# Minibinder mutations against a cyanobacterial cyclic nucleotide-binding protein

The target is a cyclic nucleotide-binding protein from Cyanophyceae.

Target sequence: MHQEIAIALDRQDYQMASQLIQAIPMSDPWGKLYLGKLQAAQSDHEQAEQTFRALLQEDYGPKIAQAAREGLKQLQDHAQAVRQAKLSQATANPEQTQIGALILEPLPTDAKTEAALKFAKIMQVEPYTARMLIPSRGWRLYRIGPIGELEMYGQDLQAAGIPNFAVTMTQVQTLKVHQVCYIQSSQPSPEVLVSDHHSQQTNSFRFQWSDVTQRVEGLVPIFEKVVDRDPRGKLQRKEKTQDHAQFCDLHLPQKGCILRFYDAAYQFNQGIKLTEVDQETSWANWRGLTTLLTQNLPHATTWADFTSFADTAVEQLELLGAFESYINLLRREDSQWDQAFHLYSSLAMLKQQV

Starting minibinder: MKYTEAEKARIFREIREEVRLFLEAGERDLDDIAFDVMRRLRYKLNLTDYELFALSRGMAAAMLAGPGAFEEFKRDYFRQ

Structure prediction before any mutation:
Amino acid sequence: MHQEIAIALDRQDYQMASQLIQAIPMSDPWGKLYLGKLQAAQSDHEQAEQTFRALLQEDYGPKIAQAAREGLKQLQDHAQAVRQAKLSQATANPEQTQIGALILEPLPTDAKTEAALKFAKIMQVEPYTARMLIPSRGWRLYRIGPIGELEMYGQDLQAAGIPNFAVTMTQVQTLKVHQVCYIQSSQPSPEVLVSDHHSQQTNSFRFQWSDVTQRVEGLVPIFEKVVDRDPRGKLQRKEKTQDHAQFCDLHLPQKGCILRFYDAAYQFNQGIKLTEVDQETSWANWRGLTTLLTQNLPHATTWADFTSFADTAVEQLELLGAFESYINLLRREDSQWDQAFHLYSSLAMLKQQV
Amino acid sequence: MKYTEAEKARIFREIREEVRLFLEAGERDLDDIAFDVMRRLRYKLNLTDYELFALSRGMAAAMLAGPGAFEEFKRDYFRQ
């Protein structure tokens, strides 16, 4: 009777199994159970899961419920075995074990509910957590790990309509960064004085404004105990988040470099005059600098979502350990925010180079 | 580094006053004074953070060493 269906499934005779299952009365829940087993045997795992769960919802008694739960467990065990095999293959080569970063790209809010359900299944997280992880704006550093695993997850996420990309930390670390000391001239084409982060040697650097494809802007916070006065005038130290350095990176892919400007290191008393008034504040001179850059770069793409990227990235970068930020801010204590800015800028540069 | 004489005078005056306030409050750690002065002045003065830190530290050291050291520090500053 039902033994004939079991024999047909065991022999992989799915046409016979289907015919035998169709002969079972619609009122007999065992027909639906065998349909779930046939769907599983044919690798229709999503439909098999739906079939077994429907049997559990209808309350057909303990024997049907036990068989449906056993069917679901077998689907879970198979899915786990397939996942383990994929993970082992994803790191089989030494190149696949390099540390990388998996970046989630934004989805519109109206697309996030469906995407979150798919993300939750792929990454084995709760749907609520998945919805919180998928960004609505800007990039999110989702995971640091072996690049082979990140690319495997990234392919599954992409197939589910969840945009993402991955880079290796080696790619980030090999980017050439020049710190700009000052702009010597802006016309007819720009010349800047730059310093090399490692050698600290200064050189003149000439380029065309058309060499610049992208700008990256950010405020890098400085979290330190700050001296303030209480109402009686006594000095006291307290933690504050209001100090920052202002950054602007220019990306020159054909020259193979990033030009990094930041207010803490720019020599406003040298090179071209950025404001009409002598003795202006560094704040006013920085605005003059950014105005000059904007006027000469109307075609460059601007990346300005650094703060939202960094708010979640710095904890993961702390776990990664130190990597070179190419930033020389005076700090009492090191900060992952410097690394976060360099990572953010590097992501924009590396994504452009494809 | 090139500043007008008016700029040099303003920079010196602003840093001296801030350093004096910290010394009067009892601060004696040169690095702490230099960080605190730099944090208070970095948006007001046309200096890099390193320049502001170094000048503030040197100013504090000279003030603590006494009037002769301070006058030598002042002379060296305005010579450049």

Every structure and outcome here is a computed prediction; no affinity has been measured.

## Round 1: Y3→W

Y3→W leaves predicted affinity essentially unchanged. Either ring rests against target N269 from the binder's N-terminal loop, and a new backbone hydrogen bond from binder M1 to target Q270 brings no evident benefit. The starting design remains the parent.

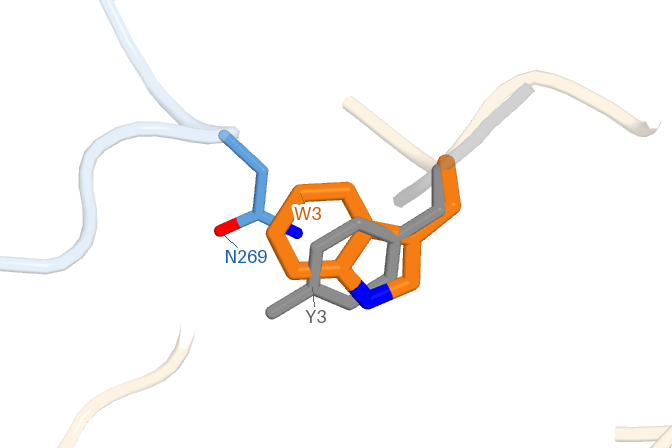
Y3→W beside target N269, with the old side chain gray, the new one orange and target residues blue. Throughout, dashed lines are the polar contacts of just the one model drawn; a bond that most other predictions lack is treated as absent in the text.

## Round 2: R10→S + F35→Q

R10→S + F35→Q is predicted to bind far worse, and is dropped. The variant cannot be placed reliably. In the parent, R10 in helix 1 only grazes target Q279, whereas F35 in helix 2 lies against target L330, R331 and R332. Losing the ring is the likelier cause, though the pair does not isolate it.

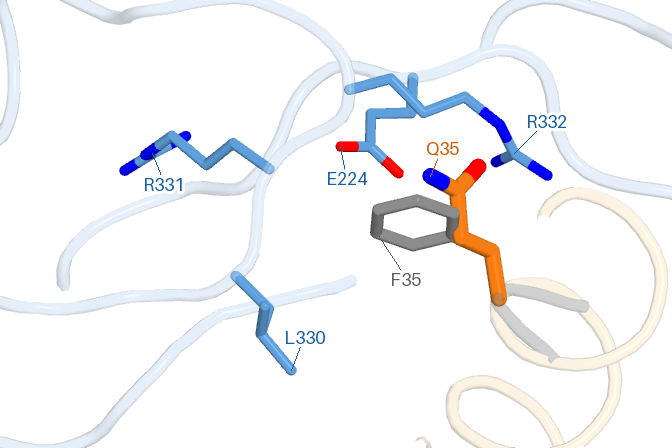
F35→Q, overlaid on the parent's pose, with target E224, L330, R331 and R332.

## Round 3: D32→P + R39→K

With D32→P + R39→K, predicted affinity falls sharply and the pose becomes uncertain, so the parent stays. Both sites are in helix 2: D32 forms a salt bridge with target R332, while R39 pairs with target E224 and touches I222 and the L330 backbone. Proline could distort the helix, and lysine offers less hydrogen bonding than arginine.

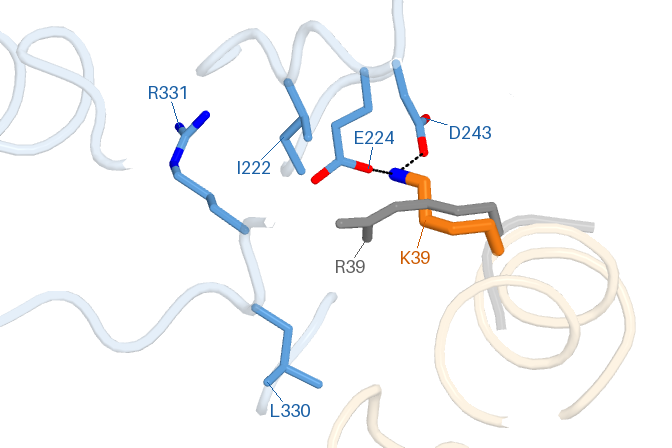
R39→K with target I222, E224, D243, L330 and R331.

## Round 4: T48→Y

T48→Y ranks far lower and is discarded. The threonine, in the loop before helix 3, nestles against target A265 and Q267. Tyrosine may simply be too large there, although the variant gives no dependable pose to inspect.

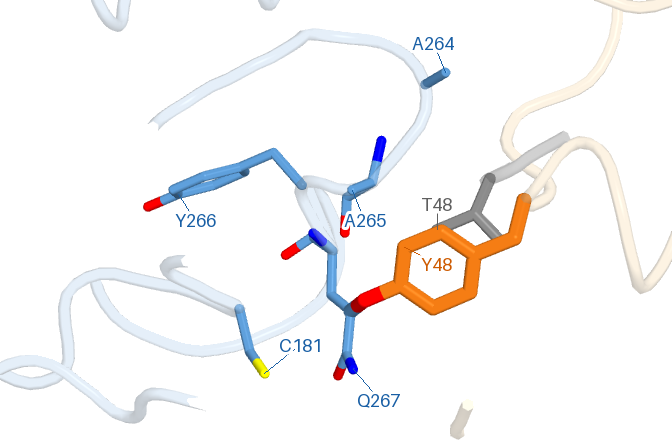
T48→Y with target C181 and A264 through Q267.

## Round 5: R39→Y + Y50→V

R39→Y + Y50→V ranks level with the parent and is not adopted. The binder sits differently, however. Y39 trades the arginine's site around target E224 for T307, W337 and a hydrogen bond to D311. In helix 3, V50 meets target E217, where tyrosine met N328 and L330. The tie therefore says little about what the original site tolerates.

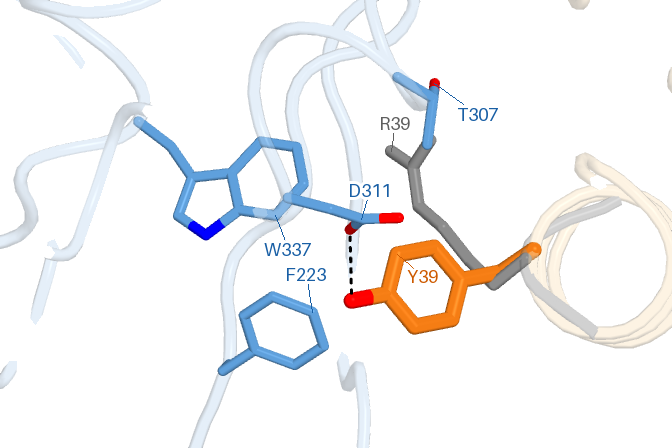
R39→Y, with the old binder overlaid on the new pose, near target F223, T307, D311 and W337.

## Round 6: D36→N

D36→N is expected to enhance affinity and becomes the parent. The aspartate in helix 2 makes salt bridges with target R237 and R332; asparagine instead hydrogen-bonds to R332 and still touches V227. Elsewhere, binder D32 loses its backbone hydrogen bond to R332, while binder R10 gains a salt bridge and backbone contact with target E280. Giving up salt bridges would not obviously help, so the benefit may come from this wider adjustment.

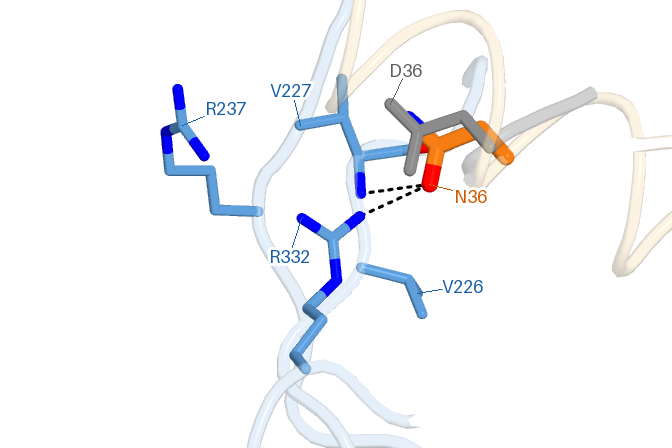
D36→N with target V226, V227, R237 and R332.

## Round 7: R10→K + F22→A

R10→K + F22→A is predicted to destabilize the complex and is set aside. Lysine keeps the salt bridge to target E280 but loses arginine's packing and backbone hydrogen bond. Alanine, also in helix 1, gives up the ring's hydrophobic contact with target V227 and L235. Binder L21, N36 and R39 lose packing too, suggesting a looser fit to which either mutation could contribute.

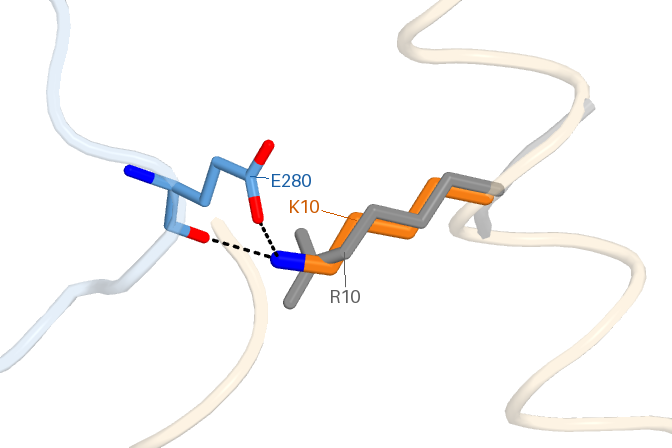
R10→K beside target E280.

## Round 8: L21→E

Predicted affinity holds steady with L21→E, and the parent is retained. This helix 1 position exchanges packing against target R229 for a salt bridge to it. Meanwhile binder A25 loses target L235, and binder R40 its salt bridge with target D228, perhaps cancelling any gain.

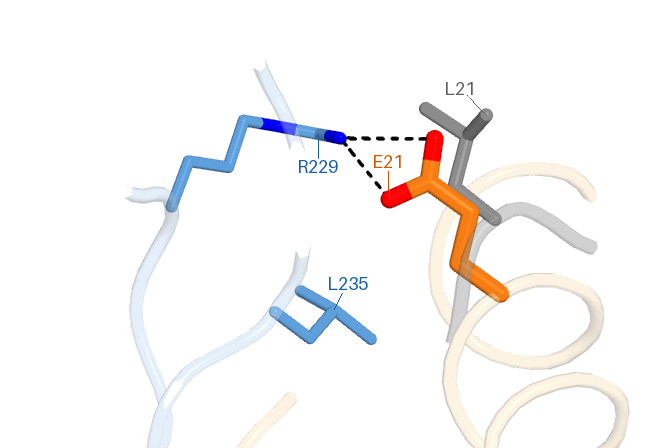
L21→E with target R229 and L235.

## Round 9: F35→Y + Y50→R

F35→Y + Y50→R is predicted to bind better, and both mutations enter the parent. Y35 gives up target L330 but stays against R331 and R332, adding a hydrogen bond to E224. R50 still touches target L330 and now hydrogen-bonds to the N328 backbone. Binder R39 gains packing with target D243, while binder L21, N36 and R39 each shed a contact. Both new residues plausibly add polar anchoring to existing packing, but their contributions cannot be separated.

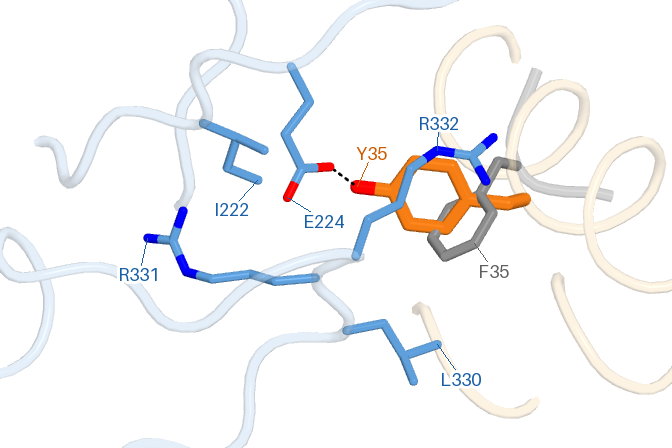
F35→Y with target I222, E224, L330, R331 and R332.

## Round 10: Y35→N

Y35→N is expected to reduce affinity greatly and is rejected. No reliable pose emerges. Asparagine is probably too short to both cover target R331 and R332 and reach E224. As a lone mutation, it shows that position 35 itself matters to the prediction.

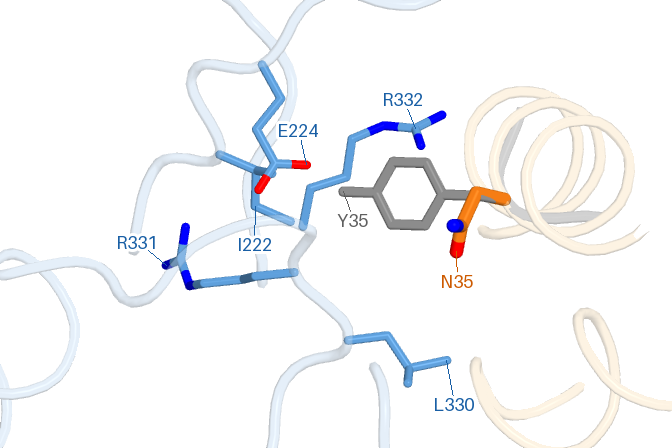
Y35→N, overlaid on the parent's pose, with target E224 and L330 through R332.

## Round 11: K44→P + T48→I

K44→P + T48→I ranks much lower, leaving the parent in place. The variant's placement is unresolved. Binder K44 only brushes target E280 through S282, but proline could disturb the end of helix 2. Isoleucine adds bulk and removes a hydroxyl beside target A265 and Q267, so either change is suspect.

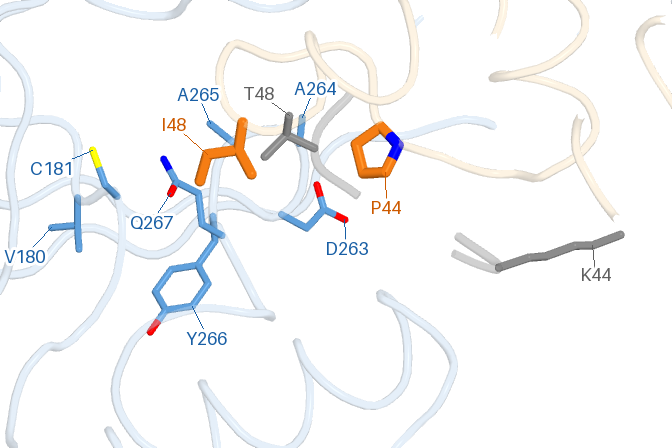
T48→I + K44→P, overlaid on the parent's pose, with target V180, C181 and D263 through Q267.

## Round 12: E18→P + Y35→I

Predicted affinity falls with E18→P + Y35→I, and neither is kept. Proline removes a salt bridge to target R229 and may kink helix 1. Isoleucine holds on to target R332 but loses R331 and E224, apparently a partial substitute for the ring. Binder N36 regains its hydrogen bond to R332 without making up the difference.

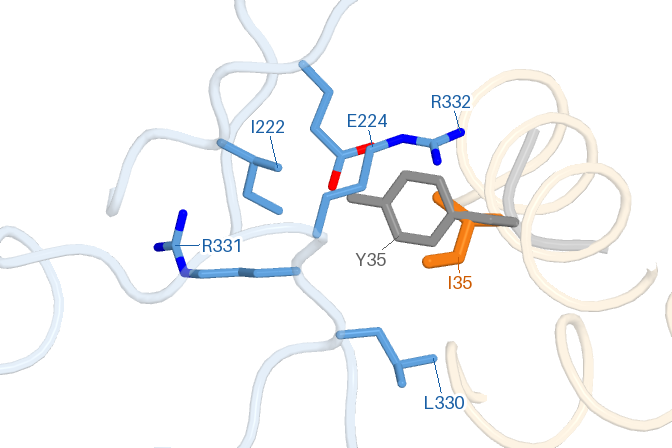
Y35→I with target I222, E224, L330, R331 and R332.

## Round 13: T48→S + R50→W

T48→S + R50→W is predicted to destabilize the complex substantially and is not carried forward. Serine keeps target A265 but loses Q267, while tryptophan preserves arginine's contacts and adds packing against target N328. Binder N36 and R42 gain contacts, but R39 loses its salt bridge to target E224, and binder Y43 and N46 lose hydrogen bonds to the S282 and Q279 backbones. These scattered losses may explain more than the modest local changes do.

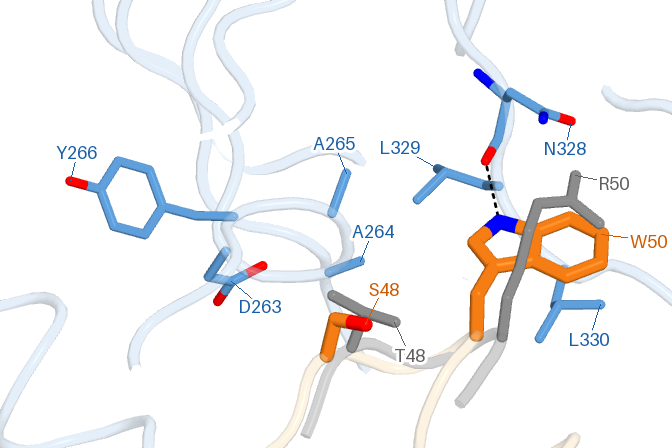
R50→W + T48→S with target D263 through Y266 and N328 through L330.

## Round 14: Y35→A + R50→E

Y35→A + R50→E is predicted to bind much worse, so the parent stands. The pose is indeterminate. Alanine removes the ring from target R331 and R332, and glutamate cannot donate arginine's hydrogen bond to the target N328 backbone. Given round 10, the first change might suffice.

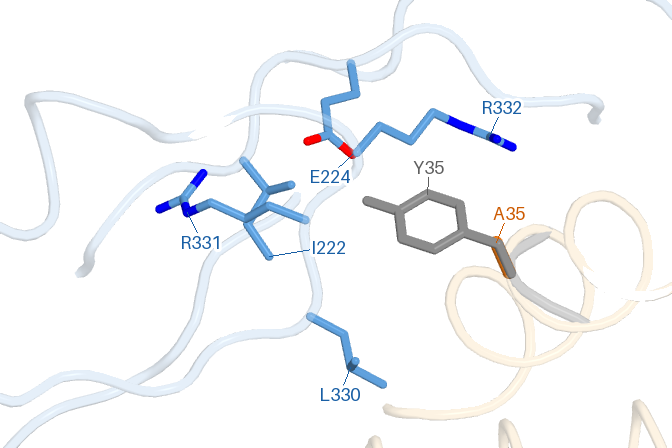
Y35→A, overlaid on the parent's pose, with target E224 and L330 through R332.

## Round 15: F22→L + Y35→E

For F22→L + Y35→E, predicted affinity drops steeply, and the pair is discarded. There is no trustworthy pose. Leucine offers less surface to target V227 and L235. Glutamate might seem suited to target R331 and R332, but it lacks the ring and could be repelled by E224.

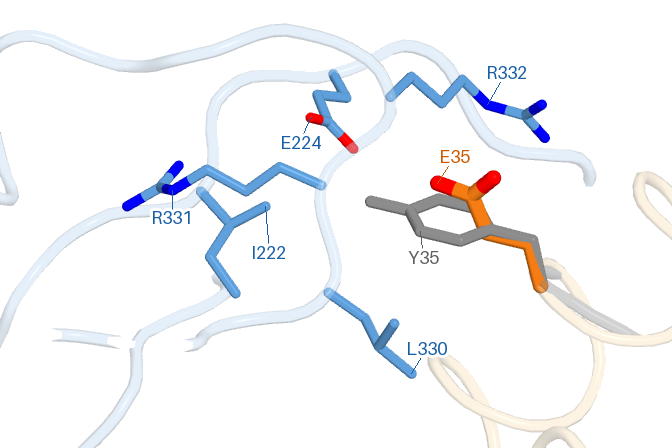
Y35→E, overlaid on the parent's pose, with target E224 and L330 through R332.

## Round 16: Y35→P + R42→K

Y35→P + R42→K ranks far below the parent and is not kept. Proline scarcely reaches target R332 and probably strains helix 2. Further along that helix, lysine retains target D243 and the H244 backbone but loses D263 and S282; arginine's broader head seems better at bridging the acids. Binder R10 and R39 also lose contacts.

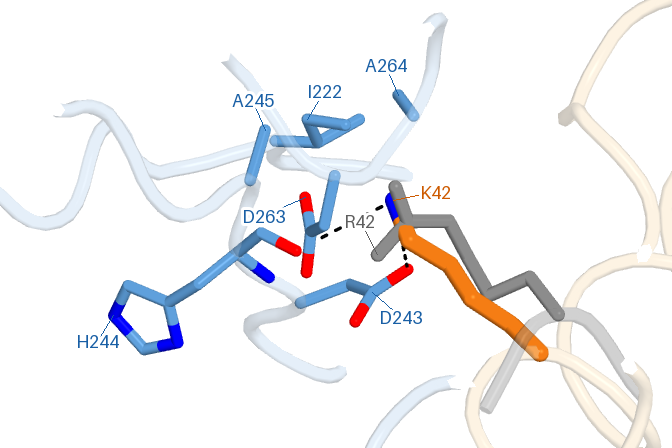
R42→K with target I222, D243, H244, A245, D263 and A264.

## What the target wants

The best design is the round 9 parent, carrying F35→Y + D36→N + Y50→R. It ranks far higher than the start, with a confidently predicted interface.

Final minibinder: MKYTEAEKARIFREIREEVRLFLEAGERDLDDIAYNVMRRLRYKLNLTDRELFALSRGMAAAMLAGPGAFEEFKRDYFRQ

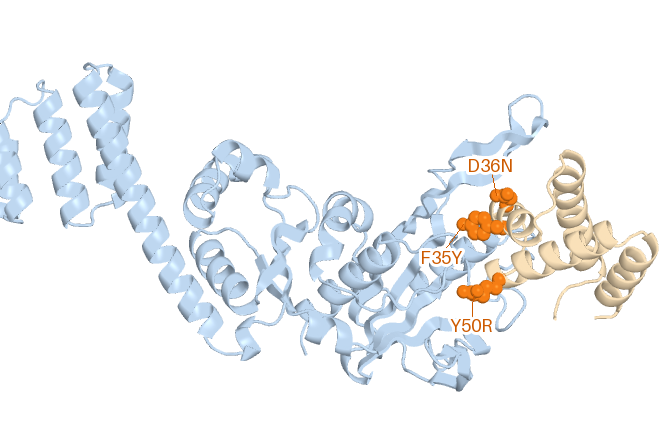
The final complex, with the target pale blue, the binder pale orange and side chains that differ from the start as orange spheres.

The predictions favor an interface centered on binder helix 2. Position 35 wants an aromatic ring against target R331 and R332, with tyrosine also reaching E224, and position 36 prefers neutral asparagine to aspartate. Binder R39 and R42 serve the acidic patch of target E224, D243 and D263. Binder Y43 and N46, never mutated, hydrogen-bond to the target backbone within Q279 to W283.

On the flanks, the predictions favor threonine at binder position 48 and, alongside Y35, arginine at 50 by target N328 and L330. Binder F22 covers target V227 and L235, and binder R10 pairs with target E280, though neither was changed alone.

The clearest things to avoid are losing the ring at 35 and putting a bulky one at 48. Helical prolines and arginine-to-lysine swaps also rank lower, but were only tried in pairs. An added salt bridge does not guarantee higher predicted affinity; what the rest of the interface gains or loses appears to matter too.